# Mutating a minibinder against a DUF695 domain-containing protein

The target is a DUF695 domain-containing protein from Pseudomonadota.

Target sequence: MRKIASLILIAINGNAGETKVMEAFDRKNLEIEDNWIYKEVGYKDSELIACFIKNIGASEISGHPKLNDLIYLTISYDPANEQGFPSDEDYKKLSDFQDIYIPKIELESDSIQVASVLKNGIYDFLFYVSNPDKFVGSTNKNNSKIKSFKVDLELSNDPKWEIYHDFP

Starting binder sequence: NDDDLLVFVVDLPRKKKYRVLIDLSLSYEEIVKKIKEEYEKIMKEVKDEKDRKMIEKEFESLLLLMENPDAFLRWIRV

Predicted complex (target, then binder):
Amino acid sequence: MRKIASLILIAINGNAGETKVMEAFDRKNLEIEDNWIYKEVGYKDSELIACFIKNIGASEISGHPKLNDLIYLTISYDPANEQGFPSDEDYKKLSDFQDIYIPKIELESDSIQVASVLKNGIYDFLFYVSNPDKFVGSTNKNNSKIKSFKVDLELSNDPKWEIYHDFP
Amino acid sequence: NDDDLLVFVVDLPRKKKYRVLIDLSLSYEEIVKKIKEEYEKIMKEVKDEKDRKMIEKEFESLLLLMENPDAFLRWIRV
């Protein structure tokens, strides 16, 4: 069974009957396995820890022709310990954003979160998106849990998903 | 050098974390050899089939990272 994106089809039945509706890209038609790998990495003589989370199930749709742009959604927090992790209060806000609002953003903007990294005051979320303006609008609509943080968005063109494949 | 020594954590949730030391100053062949040795050591003590598959997946991913370590190092250097 294929786990691939919806195809854009143009089909015309002529005058004999129905005009087939061209199928537009719709994130809901993607079958993406939730297959998340978690890694912690640090230097031997450092207390700092970087946590990497990657959906390796997304490899099945890598390079999708409608998912050409990569967005980094970067949230800055104040580290609360030597490992560089957020306080319990900040972590609860970030976890609520991740668990409640990122799925809404994905559906509203036809985007896919493929990874995240938590590292010494930075929580990066990586998305491939079909419409960057729509992603920005949806993120602004769904930001109630992260209003207290500095939030940055960076857009780059990555049609081959090179960043995803090189991501730990 | 300290910048060449990384510790990766392979995590069995609610059971155990395994710390894998990687010395990037070594040749690729030596790094792969040491990763495989650590894998075999861990797999001798892990009996649960689901846990074994998880560790296998983590080590396959780790071996892939070693093919191009500079690509991921940009995420952890500051």

All structures and outcomes here come from computation, and none has been measured in an experiment.

## Helix 3, the strands and helix 2

What does A71→H do in the binder's helix 3? The mutation is predicted to be neutral. Alanine rests against target D166, and histidine keeps that contact and adds a hydrogen bond as the pose shifts. The bond brings no evident net gain, and the starting design remains the running best.

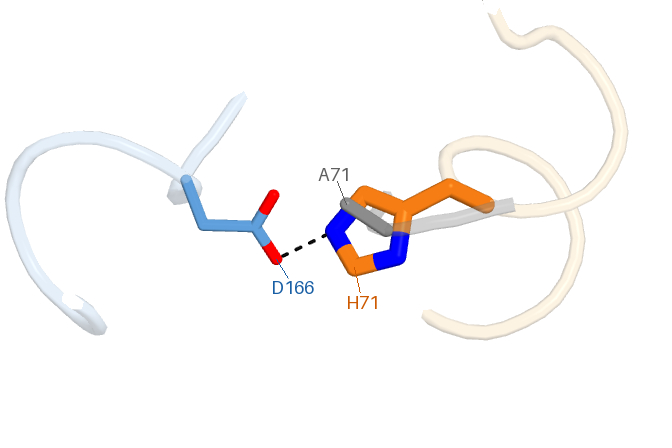
A71→H beside target D166, with the old side chain in gray, the new one in orange and the target in blue. Throughout, dashed lines are the polar contacts of just the one model drawn; the text goes by what most predictions agree on, which may be fewer bonds.

How does the binder fare with V7→L in strand 1 and K57→E in helix 2? The pair is predicted to be highly damaging and is dropped. V7 makes a backbone hydrogen bond with target G42 and lies against K44, while binder K57 touches target I56. The mutant cannot be placed reliably on the target, so its contacts cannot tell us which change is responsible.

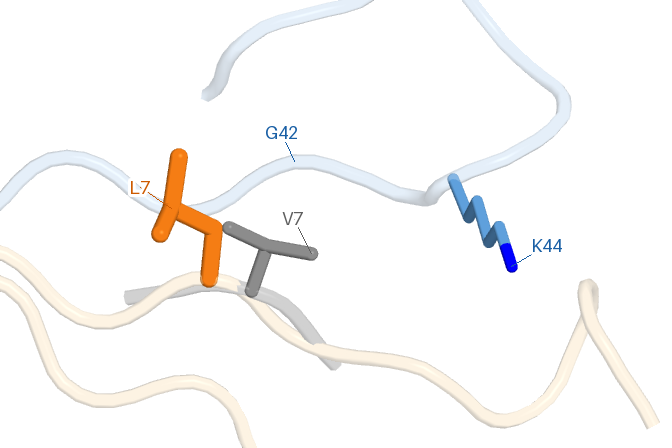
V7→L with target G42 and K44.

What follows from K17→H in strand 2? The modelled interaction gets weaker, so lysine stays. K17 forms a salt bridge with target E40, whereas histidine finds no lasting partner and the pose moves. Being shorter and mostly uncharged, histidine probably cannot stand in for lysine opposite this carboxylate.

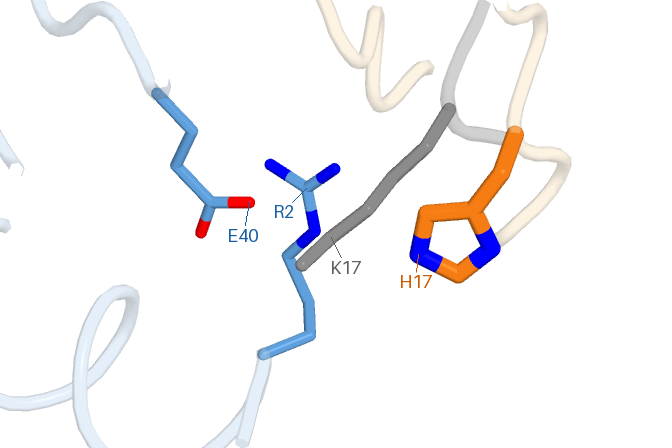
K17→H with target R2 and E40.

What happens with L65→A in helix 2? It comes out far ahead in the prediction and becomes the running best. Leucine lies against target P168, while alanine meets D166 in a shifted pose. Strand 1 also finds new contacts: binder D4 touches target K44, binder L5 touches target V41, and binder L6 makes a backbone hydrogen bond to that valine. Trimming the side chain may let the whole binder settle more comfortably.

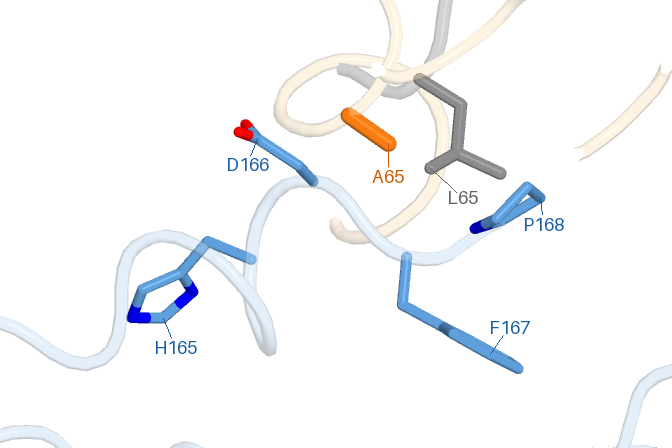
L65→A with target H165, D166, F167 and P168, the old binder overlaid on the new pose.

What about P13→E in a loop, together with A65→L? The calculation strongly disfavors the pair, and neither is kept. Neither proline nor glutamate at 13 holds a contact with the target. The restored leucine trades target D166 for K39 and P168, the pose shifts, and binder L5 and L6 let go of target V41. This fits a preference for a small residue at 65, although losing the proline could also affect the loop.

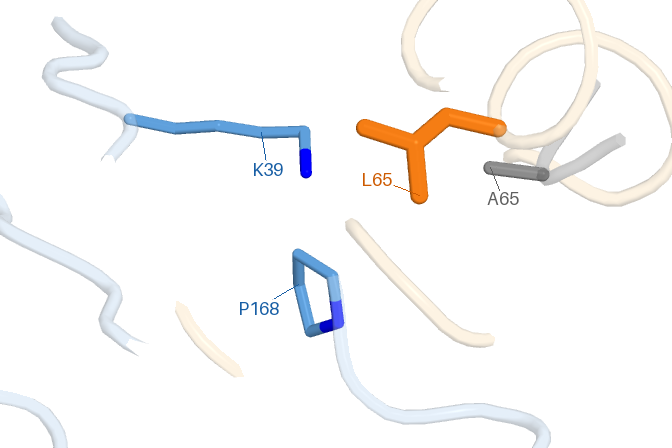
A65→L with target K39 and P168, the old binder overlaid on the new pose.

How is F72→Y in helix 3 received? It is predicted to be very deleterious, and phenylalanine is retained. F72 sits against target P168, and tyrosine also reaches K39 and V41. However, the binder moves, losing its L6 backbone bond to target V41 and the contacts of V7 and K57 with target K39 and I56, respectively. The added hydroxyl may be hard to accommodate on this largely nonpolar surface.

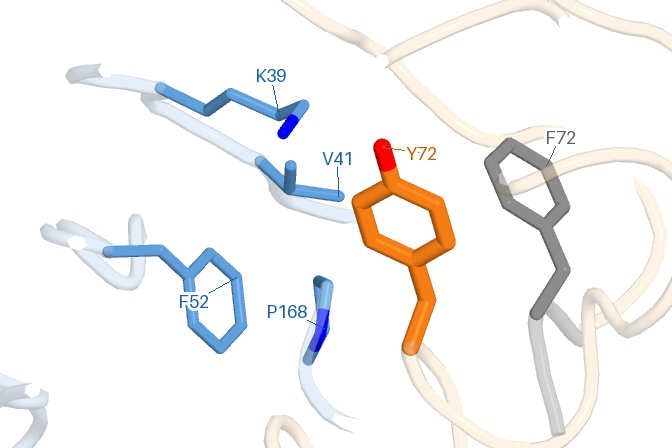
F72→Y with target K39, V41, F52 and P168, the old binder overlaid on the new pose.

## The chain ends and the helices

What do D2→E and R77→H do at the binder's two ends? Together they come out far behind in the prediction and are discarded. D2 lies near the like charge of target D45, while glutamate only grazes Y43. R77 has a hydrogen bond involving the backbone with target K119, but histidine merely brushes K119 and Y43. The pose shifts and binder L6 again loses its bond to target V41. These losses may outweigh any relief from repulsion, but neither mutation is tested alone.

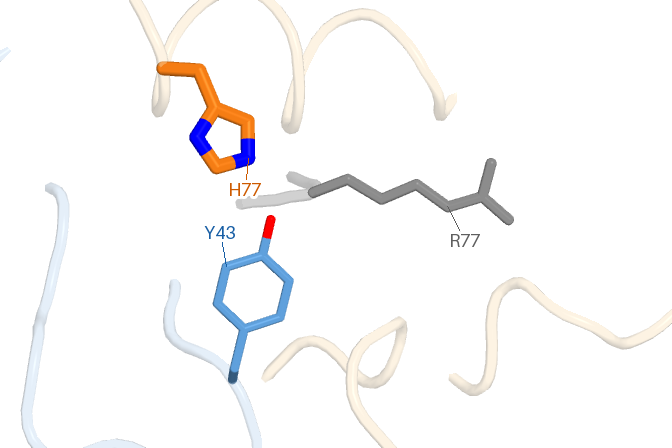
R77→H with target Y43, the old binder overlaid on the new pose.

And N1→W at the N-terminus, with M54→S in helix 2? The modelled interaction gets much weaker, leaving the running best unchanged. N1 only skims target K44 and D45, and tryptophan makes no stable contact. M54 leans on target I37, a nonpolar contact that the small, polar serine gives up. In the altered pose, binder E58 also loses its salt bridge to target K39. Losing the methionine is a plausible cause, though the tryptophan may contribute.

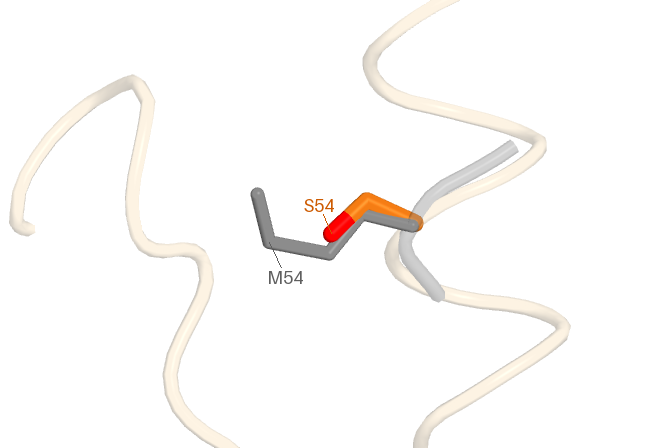
M54→S, the old binder overlaid on the new pose, with no target residue near enough to draw.

What comes of Y39→H in helix 1 combined with F72→L in helix 3? This trial is heavily disfavored by the calculation and is set aside. Binder Y39 hardly reaches target K39, binder F72 rests on target P168, and the mutant yields no trustworthy pose. Replacing these aromatic rings could disturb the binder's own fold, the interface or both.

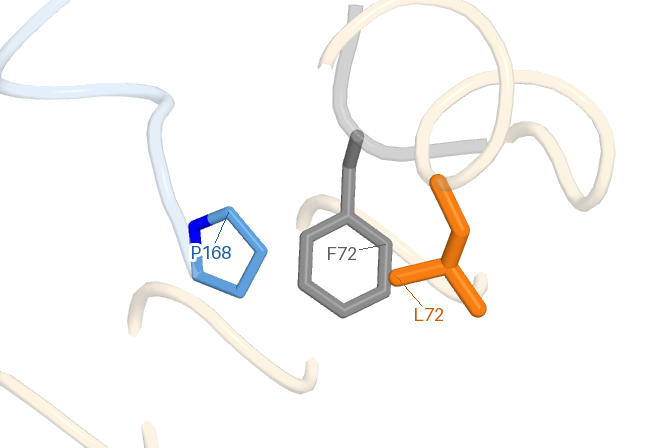
F72→L with target P168.

## Strand 1 and helix 2

Where do L6→E in strand 1 and E58→L in helix 2 lead? The pair is predicted to be beneficial, and both mutations enter the running best. The backbone bond from position 6 moves from target V41 to G42, with binder L5 now against target Y43 and binder V7 against target V41. This suggests that the strand has slid into a new register. At 58, leucine gives up the salt bridge to target K39 but keeps contact with I37, a natural partner for a nonpolar side chain. The credit cannot be divided between the mutations.

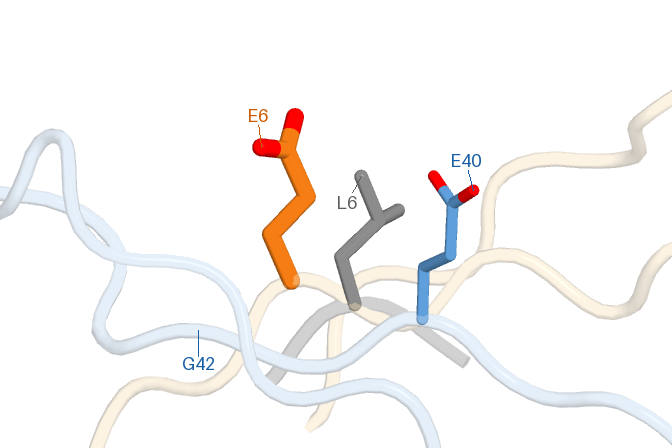
L6→E with target E40 and G42.

What is the effect of V9→L in strand 1 together with L58→F? They are predicted to be severely damaging and are not adopted. Position 9 stays marginal, grazing target Y38 and K39 before and I37 and Y38 after. Phenylalanine at 58 leaves target I37 for K39, and neighboring binder K57 loses both its hydrogen bond to target N35 and its contact with I37. The ring may be too bulky here.

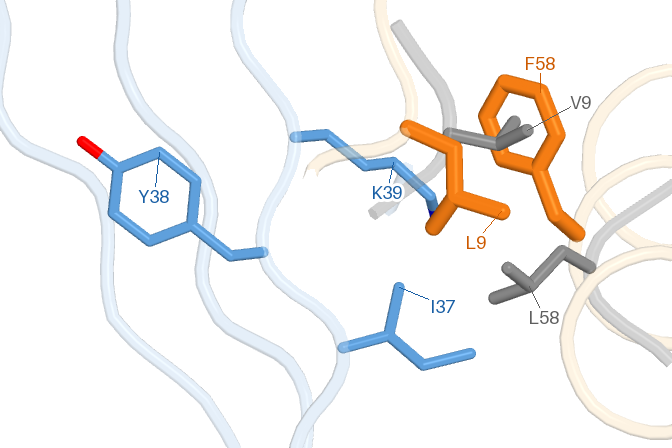
L58→F and V9→L with target I37, Y38 and K39, the old binder overlaid on the new pose.

What does V9→L do alone? It is predicted to be tolerated, without displacing the running best. Leucine makes fuller contact with target K39 than valine does, but other contacts slip, including binder F8 against target E40. This points to L58→F, alone or in combination, as the source of the previous loss.

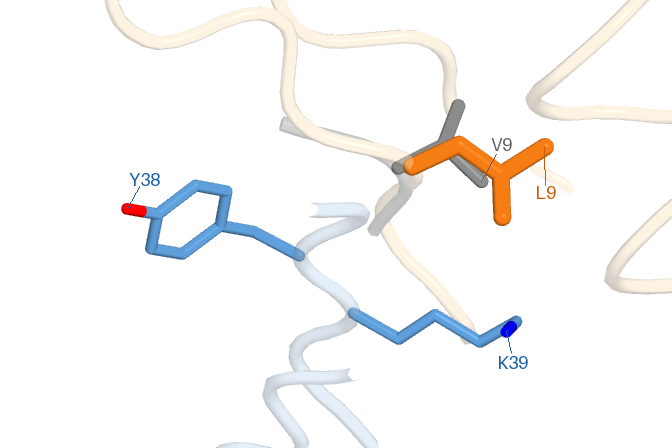
V9→L with target Y38 and K39.

Do D2→K in the opening loop and D4→E in strand 1 change anything? The prediction is about level, and neither is carried forward. Position 2 just brushes target Y43 with either charge. Position 4 keeps its backbone bond and packing with target K44, as might be expected when one acid replaces another.

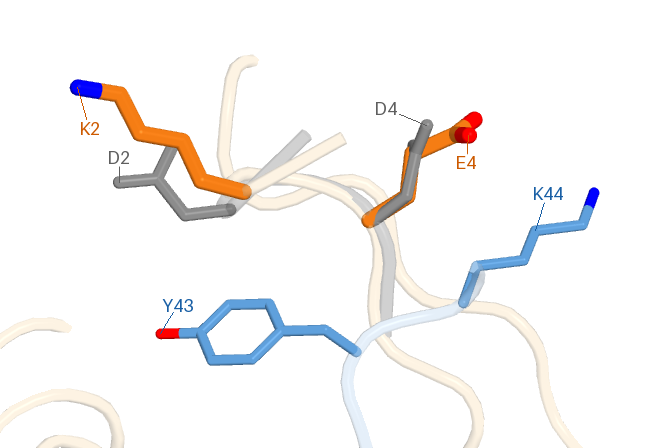
D4→E and D2→K with target Y43 and K44.

And D4→E by itself? This too is predicted to be neutral, so aspartate stays. The longer glutamate keeps the old contacts and adds a salt bridge with target K44, while binder N1 loses its hydrogen bond to target D45. The changes may offset each other, or the bridge may be worth little if exposed to water.

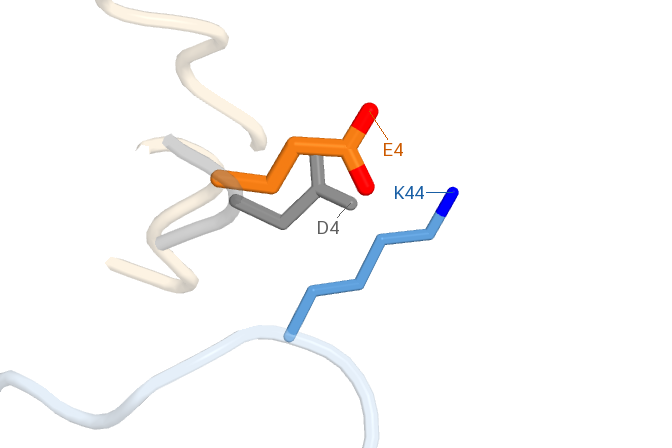
D4→E with target K44.

## The strands, their connecting loop and helix 2

How do L5→H in strand 1 and K17→R in strand 2 perform? They fall far behind in the prediction, and both are rejected. Histidine still lies against target Y43 and arginine still forms the salt bridge with target E40, so the local contacts do not explain the result. Farther away, binder N1 loses target D45 and binder K57 loses target N35 and I37, hinting at a subtle change in fit.

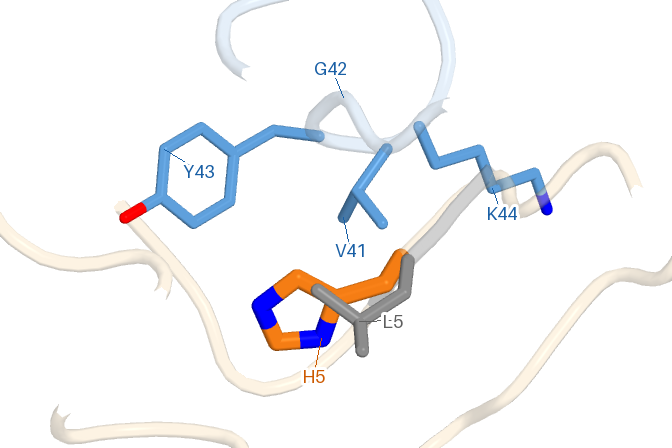
L5→H with target V41, G42, Y43 and K44.

What if V9→L is paired with L64→K in helix 2? The modelled interaction stays about the same, and the running best stands. Leucine at 9 again reaches target K39, while neither residue at 64 has a persistent target contact. Since V9→L alone is also neutral in the prediction, the lysine appears to matter little.

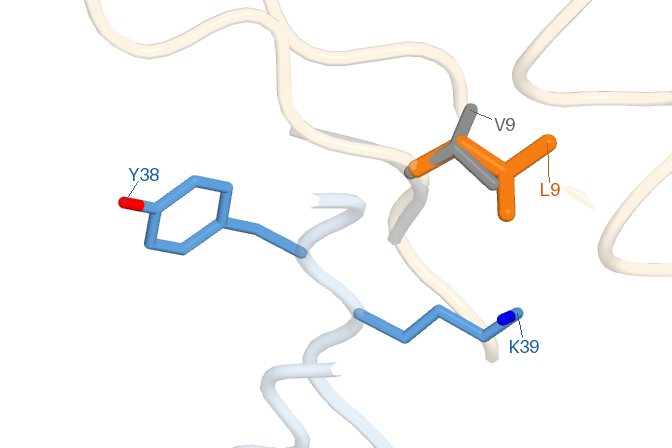
V9→L with target Y38 and K39.

What if L64→K is paired with L58→F instead? The combination is strongly disfavored by the calculation and is not kept. K64 again has no regular partner on the target. F58 touches target I37 and adds K39, yet binder K57 once more loses target N35 and I37. Both trials with F58 fare badly in the prediction while their companion mutations are tolerated elsewhere, which suggests that the ring crowds this site.

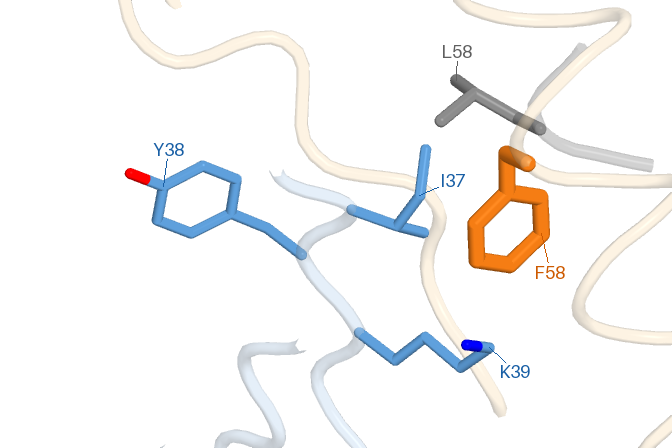
L58→F with target I37, Y38 and K39.

What does L12→N do in the loop after strand 1? It is predicted to be highly deleterious, so leucine remains. L12 lies against the ring of target Y38, and with asparagine no dependable pose emerges. A polar amide is probably a poor substitute for this hydrophobic contact, though an effect on the loop's shape is also possible.

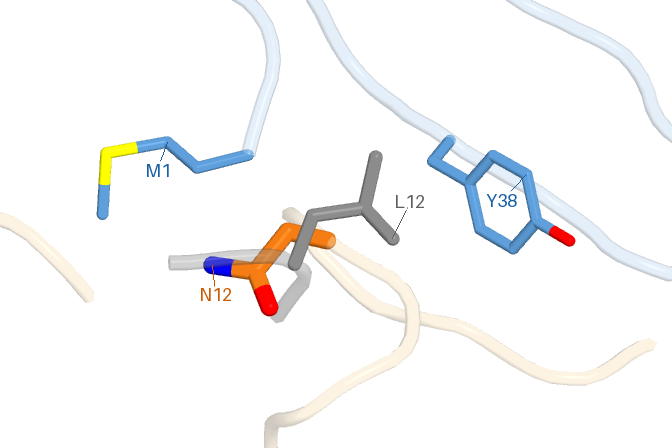
L12→N with target M1 and Y38.

## The interface as a whole

The best design overall carries L6→E, E58→L and L65→A. It comes out far ahead of the start in the prediction, with a confidently modelled interface.

Final binder sequence: NDDDLEVFVVDLPRKKKYRVLIDLSLSYEEIVKKIKEEYEKIMKEVKDEKDRKMIEKLFESLLLAMENPDAFLRWIRV

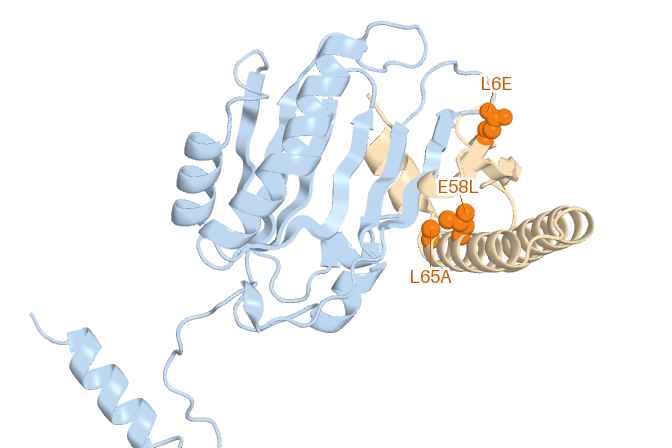
The final complex, with the target in pale blue, the binder in pale orange and the side chains that differ from the start as orange spheres.

The predictions favor a binder that pairs a strand with the target's, joining the backbones of binder D4, E6, F8 and V10 to target K44, G42, E40 and Y38, respectively. Beside this strand, they favor a hydrophobic residue at binder position 12 against target Y38 and a long, positive side chain at 17 opposite target E40.

Along helix 2, the calculation prefers leucine to phenylalanine at 58, against target I37, and small alanine at 65, near target P168. Binder K57 and S61 add hydrogen bonds to target N35 and K39. Helix 3 supplies broad nonpolar packing: F72 meets target K39, V41, F52 and P168; W75 meets target F52, Y72, V117, L126 and F167; and I76 meets target Y43, A50 and F52. W75 and I76 are never mutated, so their importance is inferred from contacts alone.

Binder positions 2, 4, 9, 64 and 71 appear to allow some variation, and an extra polar bond at 4 or 71 brings no predicted gain. The predictions argue against bulk at 58 or 65, tyrosine at 72, histidine at 17 and asparagine at 12.